# Antibody design against MftB: a helical face with acidic edges

The binder covers a face of the target built mainly from two helices, with a strand and loops at its edges. Nonpolar side chains fill much of its middle, and charged ones sit around them. The target is MftB, the mycofactocin system protein from Devosia, and the binder is an antibody Fv.

Target sequence: MTEIAPDTKFSSVDGIEVNRVPDGAMVYQNERERVHFLNPTALIVFELCGLNKTAGEIEAFIADAFGLDVAPTEAVKDCLASLLDEGLVVCAPSSAAP

Starting binder, heavy and light chains: VH: QVQLVQSGAEVKKPGSSVKVSCKASGGTFSNYFVSWVRQAPGQGLEWMGWIRPSSGKTNYAQKFQGRVIITADESSNTAYMELNSLKSEDTAVYYCAKHVPIGPDSPGDLPRETIGIWGQGTMVTVSS VL: DIVLTQTPLSLPVSLGDQASISCRSSQSHGPLDALTYVHWYLQKPGQSPKLLIYKTSNRFSGVPDRFSGSGSGTDFTLKISRVEAEDLGVYFCSQQGRNVRFTFGAGTKLELK

Here is the predicted structure of the unmutated complex.
Amino acid sequence: MTEIAPDTKFSSVDGIEVNRVPDGAMVYQNERERVHFLNPTALIVFELCGLNKTAGEIEAFIADAFGLDVAPTEAVKDCLASLLDEGLVVCAPSSAAP
Amino acid sequence: QVQLVQSGAEVKKPGSSVKVSCKASGGTFSNYFVSWVRQAPGQGLEWMGWIRPSSGKTNYAQKFQGRVIITADESSNTAYMELNSLKSEDTAVYYCAKHVPIGPDSPGDLPRETIGIWGQGTMVTVSS
Amino acid sequence: DIVLTQTPLSLPVSLGDQASISCRSSQSHGPLDALTYVHWYLQKPGQSPKLLIYKTSNRFSGVPDRFSGSGSGTDFTLKISRVEAEDLGVYFCSQQGRNVRFTFGAGTKLELK
């Protein structure tokens, strides 16, 4: 399992349908024919991945959006790991060409 | 039971500044935001900004950015709102309001808060 | 940013009537739509506003059960099942959006016919 560094960039996967519901979103994976529920925080993290944000940028955004003094780094990292495991997002390797 | 007590009414000249205080009595702000909201005579409510007293982090409505300064002094349980370069259209009642918890949207999600407990209001009149 | 449209602006009633107040929000598209909430406040004459309903339908502490809120998407409603004299005043809807920012509707004055 790849560790998530603050500068790790994320992208969303094609073929994902998002349908908002009162307490989050239902997310359909066309290729896997699976439905996921994302709570509001997970939905925000997922949408930021679609804007190609880094893990650090996502953490800072969450802290600001909720008005937190300290970013919830572990909760965001756990959320990103889950999204990766379900195939809803992907991450780019660190920079540095061979 | 927390009550918010604001400083008294003020009469100001155009171009001057005003600083309104808001003291928590019977408790503290409990690390929730303190918002400032104003109401011109016969008009609706206009959110100006908030502060988190513990850190001093602020967020201002775009309309007031550059003219409003919101501060807090945790040791005295007091928040302040300063509005600079006053104009006659700044004549209004200025409210402080403490946020209250409203819970997470779903189990395990981050908690939420909103404007809940209001001070009595401070009338600020700007006239020549 | 977000625009809230309240209808009606004035609502004349008789005591004991059911009252219904509408609030329509402009839609916001982006990562923070999941953190958008509609709240309701009552400002009685000469008083500060008071929180009535938070997150669409939850009554704040001490609010009588004749007040109810509902809605989804961009359309929200506050209902009073049986208007009492103490319910008269101006009702504001408020939208709490991204970064815990607030917008208020113009208000609906509930008044006797």
């Amino acid at each position: 399992m790849t560790e998530i560094a603050p500068d790790t960039k994320f992208s969303s996967v094609d073929g994902i349908e998002v349908n908002r519901v009162p307490d989050g979103a239902m997310v359909y994976q066309n290729e896997r024919e699976r439905v996921h529920f994302l709570n509001p925080t997970a939905l925000i993290v997922f949408e930021l991945c679609g804007l190609n944000k880094t893990a650090g940028e996502i953490e800072a955004f969450i802290a600001d959006a909720f008005g937190l003094d300290v970013a919830p780094t572990e909760a965001v990292k756990d959320c990103l790991a889950s999204l990766l495991d379900e195939g809803l997002v992907v991450c780019a390797p660190s920079s540095a060409a061979p | 039971q927390v009550q918010l007590v604001q400083s008294g009414a003020e009469v100001k000249k155009p171009g001057s500044s005003v600083k309104v205080s808001c003291k928590a009595s019977g408790g503290t702000f409990s690390n929730y935001f303190v918002s400032w909201v104003r109401q011109a005579p016969g008009q609706g409510l206009e959110w100006m900004g908030w502060i988190r007293p513990s850190s001093g982090k602020t967020n201002y409505a775009q309309k007031f950015q550059g003219r409003v300064i919101i501060t807090a002094d945790e040791s005295s349980n007091t928040a302040y709102m300063e509005l600079n370069s006053l104009k006659s259209e700044d004549t209004a009642v200025y409210y402080c309001a403490k946020h209250v918890p409203i819970g997470p949207d779903s189990p395990g999600d981050l908690p939420r808060e909103t404007i809940g407990i209001w001070g009595q209001g401070t009338m600020v009149t700007v006239s020549s | 940013d977000i625009v809230l449209t309240q209808t009606p602006l004035s609502l004349p009633v008789s005591l004991g009537d059911q009252a219904s107040i509408s609030c329509r929000s402009s839609q916001s598209h982006g990562p923070l739509d999941a953190l958008t909430y509609v709240h309701w406040y009552l400002q009685k004459p000469g008083q500060s506003p008071k929180l009535l309903i938070y997150k669409t339908s939850n009554r704040f502490s001490g609010v009588p059960d004749r007040f109810s809120g509902s809605g989804s998407g961009t359309d929200f409603t506050l209902k009073i099942s049986r208007v009492e004299a103490e319910d008269l005043g101006v009702y504001f809807c408020s939208q709490q959006g991204r970064n815990v920012r607030f917008t208020f509707g113009a208000g609906t004055k509930l008044e006797l016919k």

Binder residues carry the prefix H: or L: and are numbered sequentially along each chain; residues without a prefix belong to the target. Structures and binding effects alike are computed, the latter by scoring modelled interfaces, and none is measured. Whether any of these designs really binds is unknown.

In the starting model, the heavy chain takes the loop side. H:F33 packs on G67, H:R52, H:S54 and H:S55 engage D69, and H:K57 pairs with D64. H:D109 hydrogen-bonds T41, while H:L110 packs on T41, F66 and P72. The light chain takes the helices: L:L32 and L:L35 reach I44, L:D33 pairs with R20, and L:N99 hydrogen-bonds D64.

## Round 1: H:F33E and L:A34F

This round changes one residue in each chain. H:F33, in CDR-H1, packs on G67, and L:A34, in CDR-L1, packs on P40.

Our calculations indicate that H:F33E with L:A34F disfavors complex formation with the target, so the starting design remains the current lead. Neither new side chain is placed reliably enough to assign contacts. One plausible cause is the negative charge of H:E33, which comes close to a region that already holds D64 and D69. The pair does not show how L:F34 behaves alone.

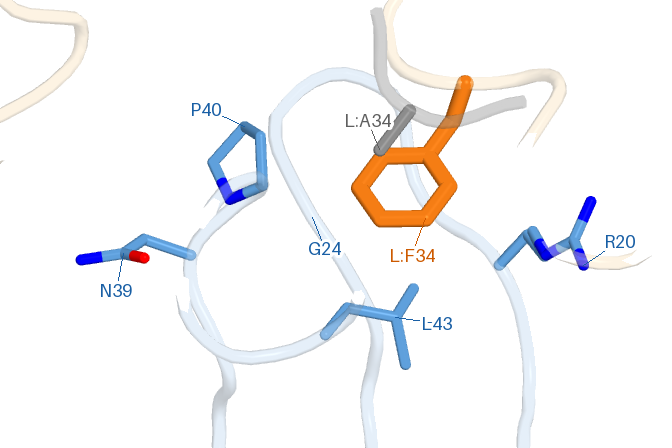
L:A34F, shown in orange over the old side chain in gray, with target residues R20, G24, N39, P40 and L43 in blue. Each close-up shows one of several predicted models, with close polar atoms joined by dashes; some don't hold up in repeat predictions, and the text doesn't count them.

## Round 2: H:F33H and L:A34Y

The same two positions change again, from the same starting contacts: H:F33 on G67 and L:A34 on P40.

Owing to H:F33H and L:A34Y, the modelled complex strengthens, and this variant becomes the current lead. H:H33 still packs on G67 and adds a hydrogen bond to its backbone. L:Y34 packs on R20 and L43. Elsewhere, H:K57 gains a hydrogen bond to the backbone of L68, H:D109 gains one to the backbone of T41, and L:L35 packs on A65, while L:V100 loses its packing on F66. The larger aromatic ring of L:Y34 probably offers more contact surface than alanine, though the two substitutions are not separated.

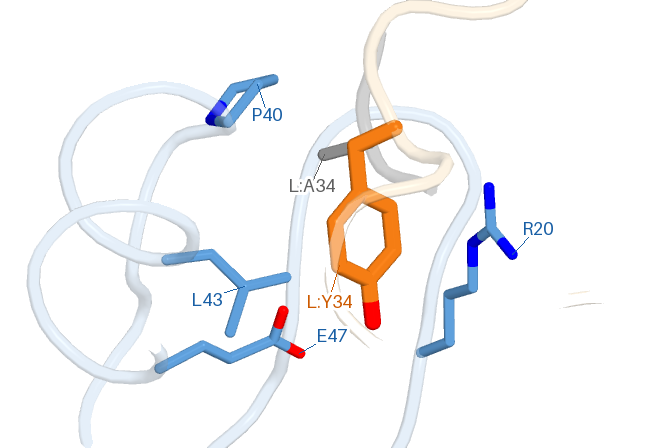
L:A34Y beside target residues R20, P40, L43 and E47.

## Round 3: H:S54P and H:S55N

These neighbors lie in CDR-H2, and each serine hydrogen-bonds D69 in the current lead.

The H:S54P and H:S55N variant is predicted to be a weaker binder than the current lead, which is kept. The model gives no dependable position for either new side chain. Proline has no side-chain group able to hydrogen-bond D69, which may account for part of the loss. The share owed to H:N55 is unresolved.

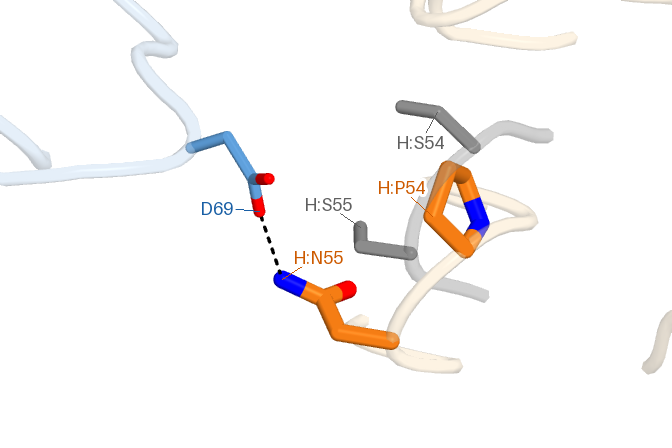
H:S54P and H:S55N near target residue D69.

## Round 4: L:Y34G and L:L35M

In CDR-L1, L:Y34 packs on R20 and L43, and its neighbor L:L35 packs on I44, A65 and F66.

L:Y34G together with L:L35M is expected to weaken binding, and the current lead stands. The variant's pose is too uncertain to read contacts from. Glycine has no side chain to replace the tyrosine's packing, which is a likely contributor. Whether methionine also costs something cannot be told from this pair.

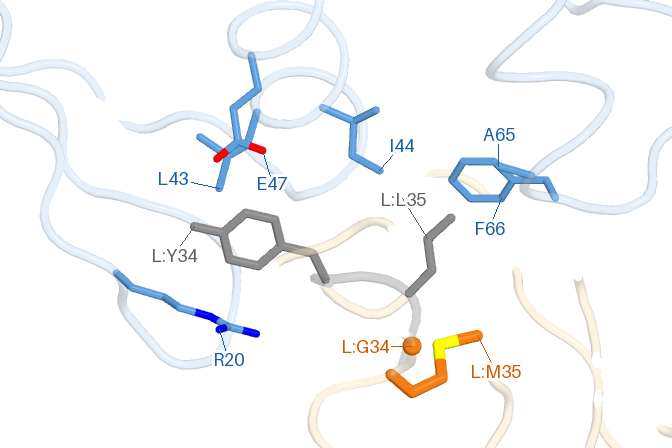
L:Y34G and L:L35M, with the variant laid onto the earlier design's pose, near target residues R20, L43, I44, E47, A65 and F66.

## Round 5: H:K57V and L:Y34L

H:K57, in CDR-H2, hydrogen-bonds the backbone of L68. L:Y34 again starts from its packing on R20 and L43.

Our calculations indicate that H:K57V with L:Y34L disfavors complex formation with the target, so neither substitution is carried forward. The new contacts cannot be assigned with confidence. Valine's side chain cannot form the hydrogen bond that lysine makes to L68, a probable part of the explanation. The effect of leucine at L:34 remains entangled with it.

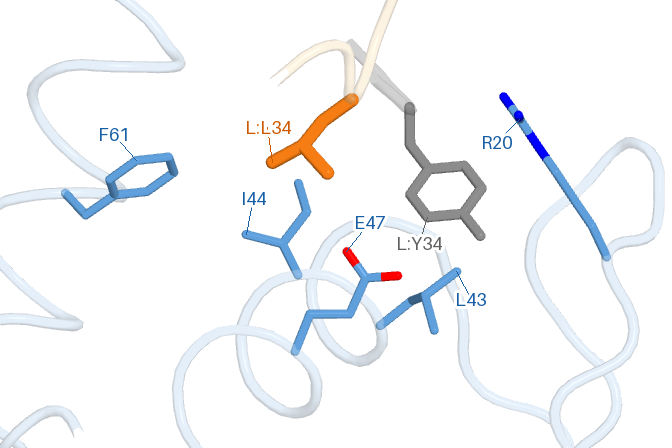
L:Y34L, with the variant laid onto the earlier design's pose, near target residues R20, L43, I44, E47 and F61.

## Round 6: L:P31D and L:Y34H

Both sites are in CDR-L1. L:P31 makes only marginal contact with E47, whereas L:Y34 packs on R20 and L43.

Owing to L:P31D and L:Y34H, the modelled complex weakens, and the current lead is unchanged. No trustworthy contacts emerge for either replacement. Aspartate at L:31 would bring a negative charge toward the negative E47, which may be unfavorable. The contribution of L:H34 is not isolated.

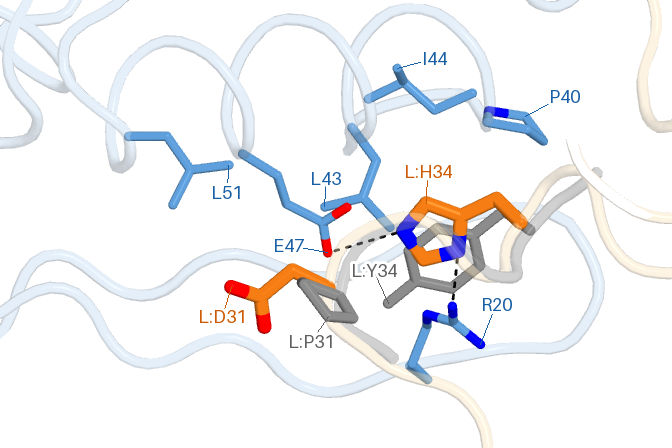
L:P31D and L:Y34H near target residues R20, P40, L43, I44, E47 and L51.

## Round 7: H:K57I

This single substitution tests the CDR-H2 lysine that hydrogen-bonds the backbone of L68.

The H:K57I variant is a weaker binder than the current lead by prediction, and lysine stays. The isoleucine's own contacts are not modelled confidently. Its side chain is nonpolar, so it can neither replace the hydrogen bond to L68 nor offer a positive charge to nearby D64. Because nothing else changes, this loss belongs to position H:57.

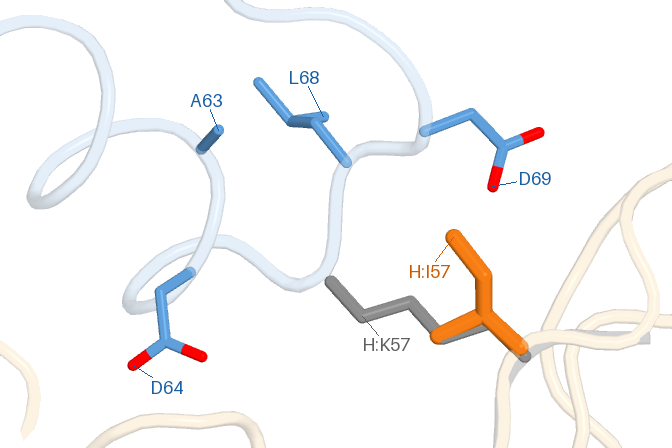
H:K57I near target residues A63, D64, L68 and D69.

## Round 8: H:D109E and H:P111I

In CDR-H3, H:D109 packs on N39 and P40 and hydrogen-bonds both the side chain and the backbone of T41. H:P111 only grazes F66.

H:D109E with H:P111I is expected to weaken binding, so the current lead holds. H:E109 keeps its packing on P40 but loses N39 and both hydrogen bonds to T41; H:I111 still grazes F66. The backbones of H:P107 and H:L110 gain hydrogen bonds to N39 and T41, and L:L35 gains packing on F61, while L:L32 loses I44. Glutamate has the same charge as aspartate but is longer, which may disrupt the fit at T41.

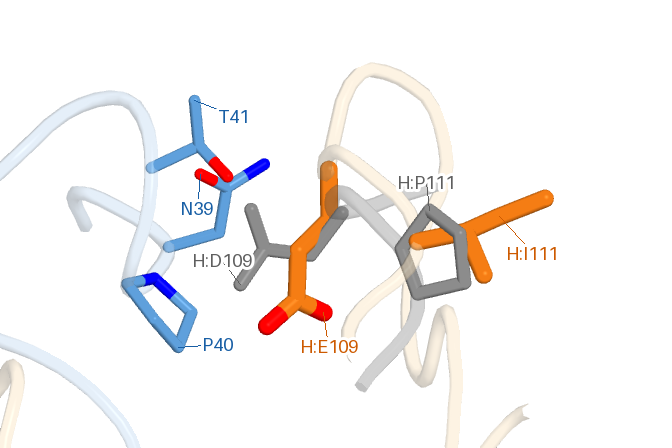
H:D109E and H:P111I near target residues N39, P40 and T41.

## Round 9: L:V100P

L:V100, in CDR-L3, makes only slight contact with A65, F66 and G67 in the current lead.

Our calculations indicate that L:V100P favors complex formation with the target, and the proline variant becomes the current lead. Yet L:P100 has no lasting contact with the target, and H:D109 loses its hydrogen bond to the backbone of T41. The contacts therefore do not explain the predicted gain.

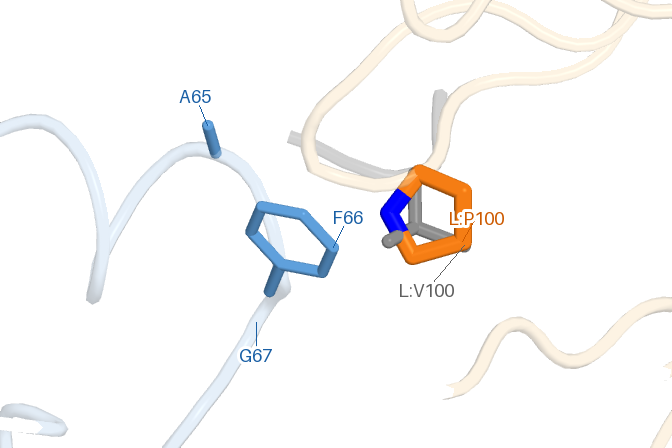
L:V100P near target residues A65, F66 and G67.

## Round 10: L:Y34F and L:L35T

In the current lead, L:Y34 packs on R20, L43, I44 and E47 and hydrogen-bonds E47. L:L35 packs on I44, A65 and F66.

Owing to L:Y34F and L:L35T, the modelled complex weakens, and neither is kept. L:F34 now packs on I44, A65 and F66, while L:T35 has only slight contact with P22, D23, G24 and P40. H:D109 regains its hydrogen bond to the backbone of T41, and the backbone of L:G30 gains one to R20. Threonine is smaller and more polar than leucine, so it probably serves the nonpolar patch less well; L:Y34F may also contribute.

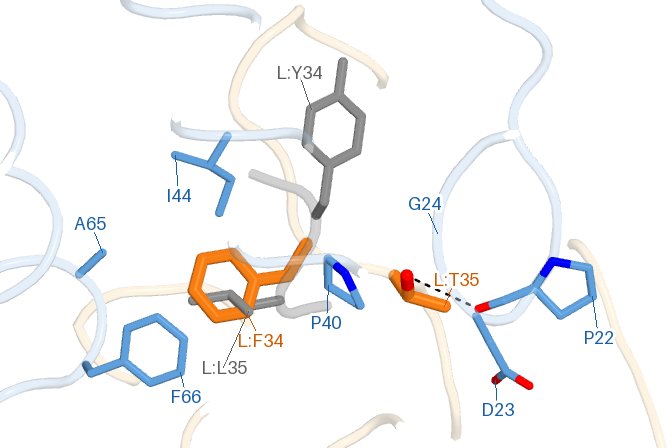
L:Y34F and L:L35T near target residues P22, D23, G24, P40, I44, A65 and F66.

## Round 11: H:H33F and H:V100E

H:H33 packs on G67 and hydrogen-bonds its backbone. H:V100, in CDR-H3, has no steady contact with the target.

The H:H33F and H:V100E variant is a stronger binder than the current lead in the predictions, and it takes over that role. H:F33 keeps the packing on G67 without the hydrogen bond, and H:E100 still has no steady target contact. H:K57 gains packing on G67, while H:R52 loses packing on D69 and H:S54 loses its hydrogen bond there. These contacts do not account for the improvement, nor does the pair show which substitution matters.

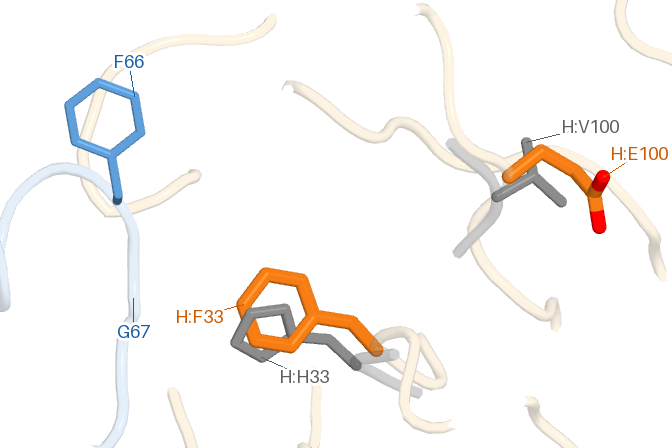
H:H33F and H:V100E near target residues F66 and G67.

## Round 12: H:S106E and H:D109S

Both residues belong to CDR-H3. H:S106 lightly touches D23, F37, N39 and P40; H:D109 packs on N39 and hydrogen-bonds the side chain and backbone of T41.

H:S106E with H:D109S is expected to weaken binding, leaving the current lead in place. H:E106 retains only a slight contact with F37, and H:S109 hydrogen-bonds N39 instead of T41. L:K55 gains a salt bridge with D23, but L:R98 loses its packing on A65. Serine is shorter than aspartate and uncharged, which may explain the lost T41 contacts, although H:S106E could share the blame.

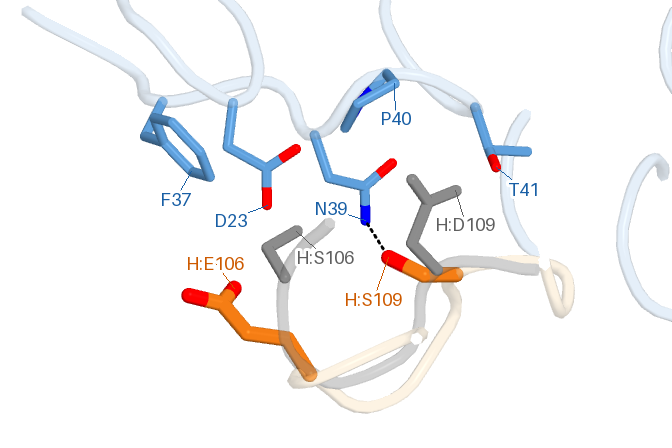
H:S106E and H:D109S near target residues D23, F37, N39, P40 and T41.

## Round 13: H:S55R and H:K57Q

H:S55 hydrogen-bonds and packs on D69. H:K57 packs on G67 in the current lead.

Our calculations indicate that H:S55R with H:K57Q strongly disfavors complex formation with the target, and both are dropped. H:R55 packs on D69 and forms a salt bridge with it, while H:Q57 shifts its packing to D69. H:R52, however, loses its own salt bridge with D69. The bulky new arginine may simply compete with H:R52 for the same acidic residue.

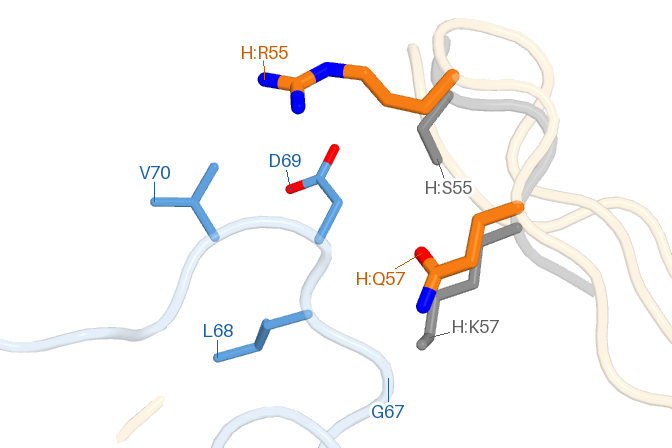
H:S55R and H:K57Q near target residues G67, L68, D69 and V70.

## Round 14: H:S55R

Here the arginine stands alone, replacing the serine that hydrogen-bonds and packs on D69.

Owing to H:S55R, the modelled complex weakens sharply, and serine is retained. H:R55 packs on D69 but makes neither a hydrogen bond nor a salt bridge with it. H:R52 gains packing on D69 and H:S54 a hydrogen bond to it, while L:R98 loses A65. Arginine's much greater size is a likely problem in a place that serine fills neatly. H:S55R is thus harmful by itself in the model, whatever H:K57Q adds.

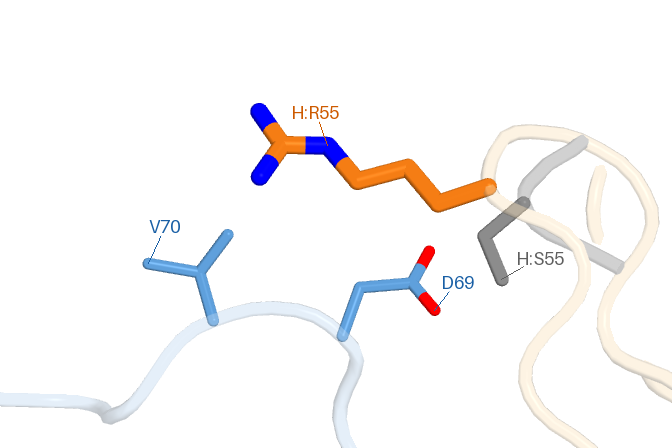
H:S55R near target residues D69 and V70.

## Round 15: L:R98Y

L:R98, in CDR-L3, packs on F61 and A65.

The L:R98Y variant is predicted to be a weaker binder than the current lead, so arginine stays. L:Y98 packs on the same two residues, F61 and A65. The listed contacts are unchanged and give no explanation for the loss.

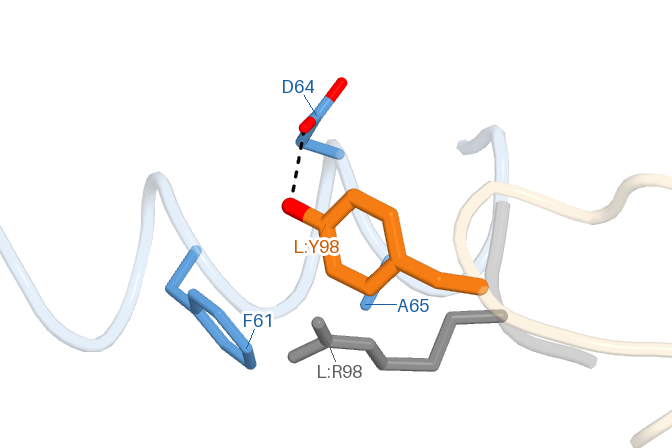
L:R98Y near target residues F61, D64 and A65.

## Round 16: L:P31I and L:R98Y

L:P31 has no steady target contact in the current lead, and L:R98 packs on F61 and A65.

L:P31I with L:R98Y is expected to improve binding, and the pair is carried forward as the current lead. L:I31 packs on I44, E47, L48 and F61. L:Y98 packs on F61, D64 and A65 and hydrogen-bonds D64. H:L110 gains A75 and L:L35 gains F61, while L:L32 loses E47 and F61, and L:Y34 loses I44. Since L:R98Y alone is predicted to be unfavorable, L:P31I makes the difference in this setting, probably because isoleucine suits the nonpolar surface around I44 and F61.

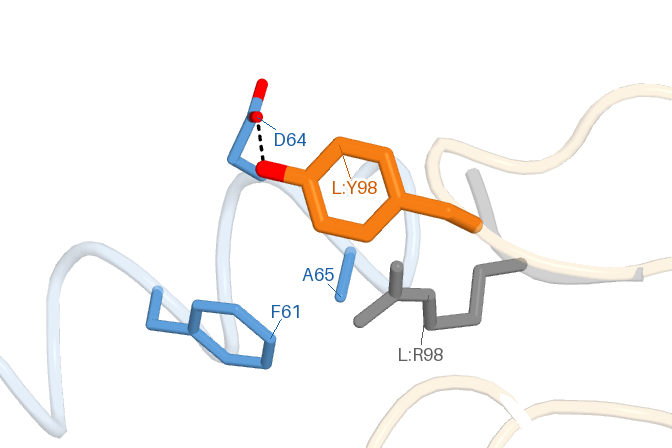
L:R98Y near target residues F61, D64 and A65.

## The best design overall

The variant from Round 16 is the overall best, and its predicted binding is far stronger than that of the starting design. It differs from the start by H:V100E, L:P31I, L:A34Y, L:R98Y and L:V100P; H:33 is phenylalanine again.

Best binder, heavy and light chains: VH: QVQLVQSGAEVKKPGSSVKVSCKASGGTFSNYFVSWVRQAPGQGLEWMGWIRPSSGKTNYAQKFQGRVIITADESSNTAYMELNSLKSEDTAVYYCAKHEPIGPDSPGDLPRETIGIWGQGTMVTVSS VL: DIVLTQTPLSLPVSLGDQASISCRSSQSHGILDYLTYVHWYLQKPGQSPKLLIYKTSNRFSGVPDRFSGSGSGTDFTLKISRVEAEDLGVYFCSQQGYNPRFTFGAGTKLELK

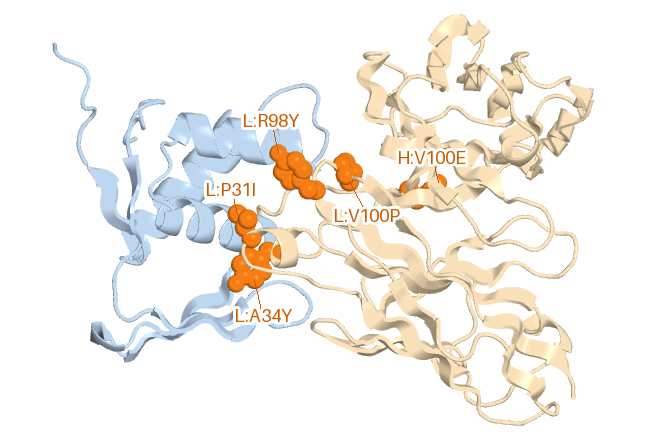
The whole final complex, with the target in pale blue, the binder in pale orange and the side chains that differ from the start as orange spheres.

## What this target wants from a binder

The predictions favor nonpolar side chains over the helical patch. L:I31 and L:L35 cover I44 and F61, and H:L110 covers F66, P72 and A75. An acidic residue at L:31, or a small polar one at L:35, appears only in weakened pairs, so those warnings are tentative.

At L:34, tyrosine combines packing on R20 and L43 with a hydrogen bond to E47. Glycine, leucine, histidine and phenylalanine all fare worse there, but always alongside another substitution. At L:98, tyrosine is favored only with L:I31 beside it.

Around D69, the predictions favor keeping H:R52 for the salt bridge and a small hydroxyl side chain at H:S55; arginine at H:55 is the clearest thing to avoid. H:K57 should stay long and positively charged, since isoleucine alone weakens the model. H:D109 looks valuable for its hydrogen bonds to T41, with the caution that both of its replacements were tested in pairs. At H:33, phenylalanine and histidine both occur in improved designs, whereas glutamate appears in a weakened one.

The benefits seen with L:V100P and with the pair containing H:V100E lack a contact-based explanation. They are worth retaining in this design, but not worth turning into general rules.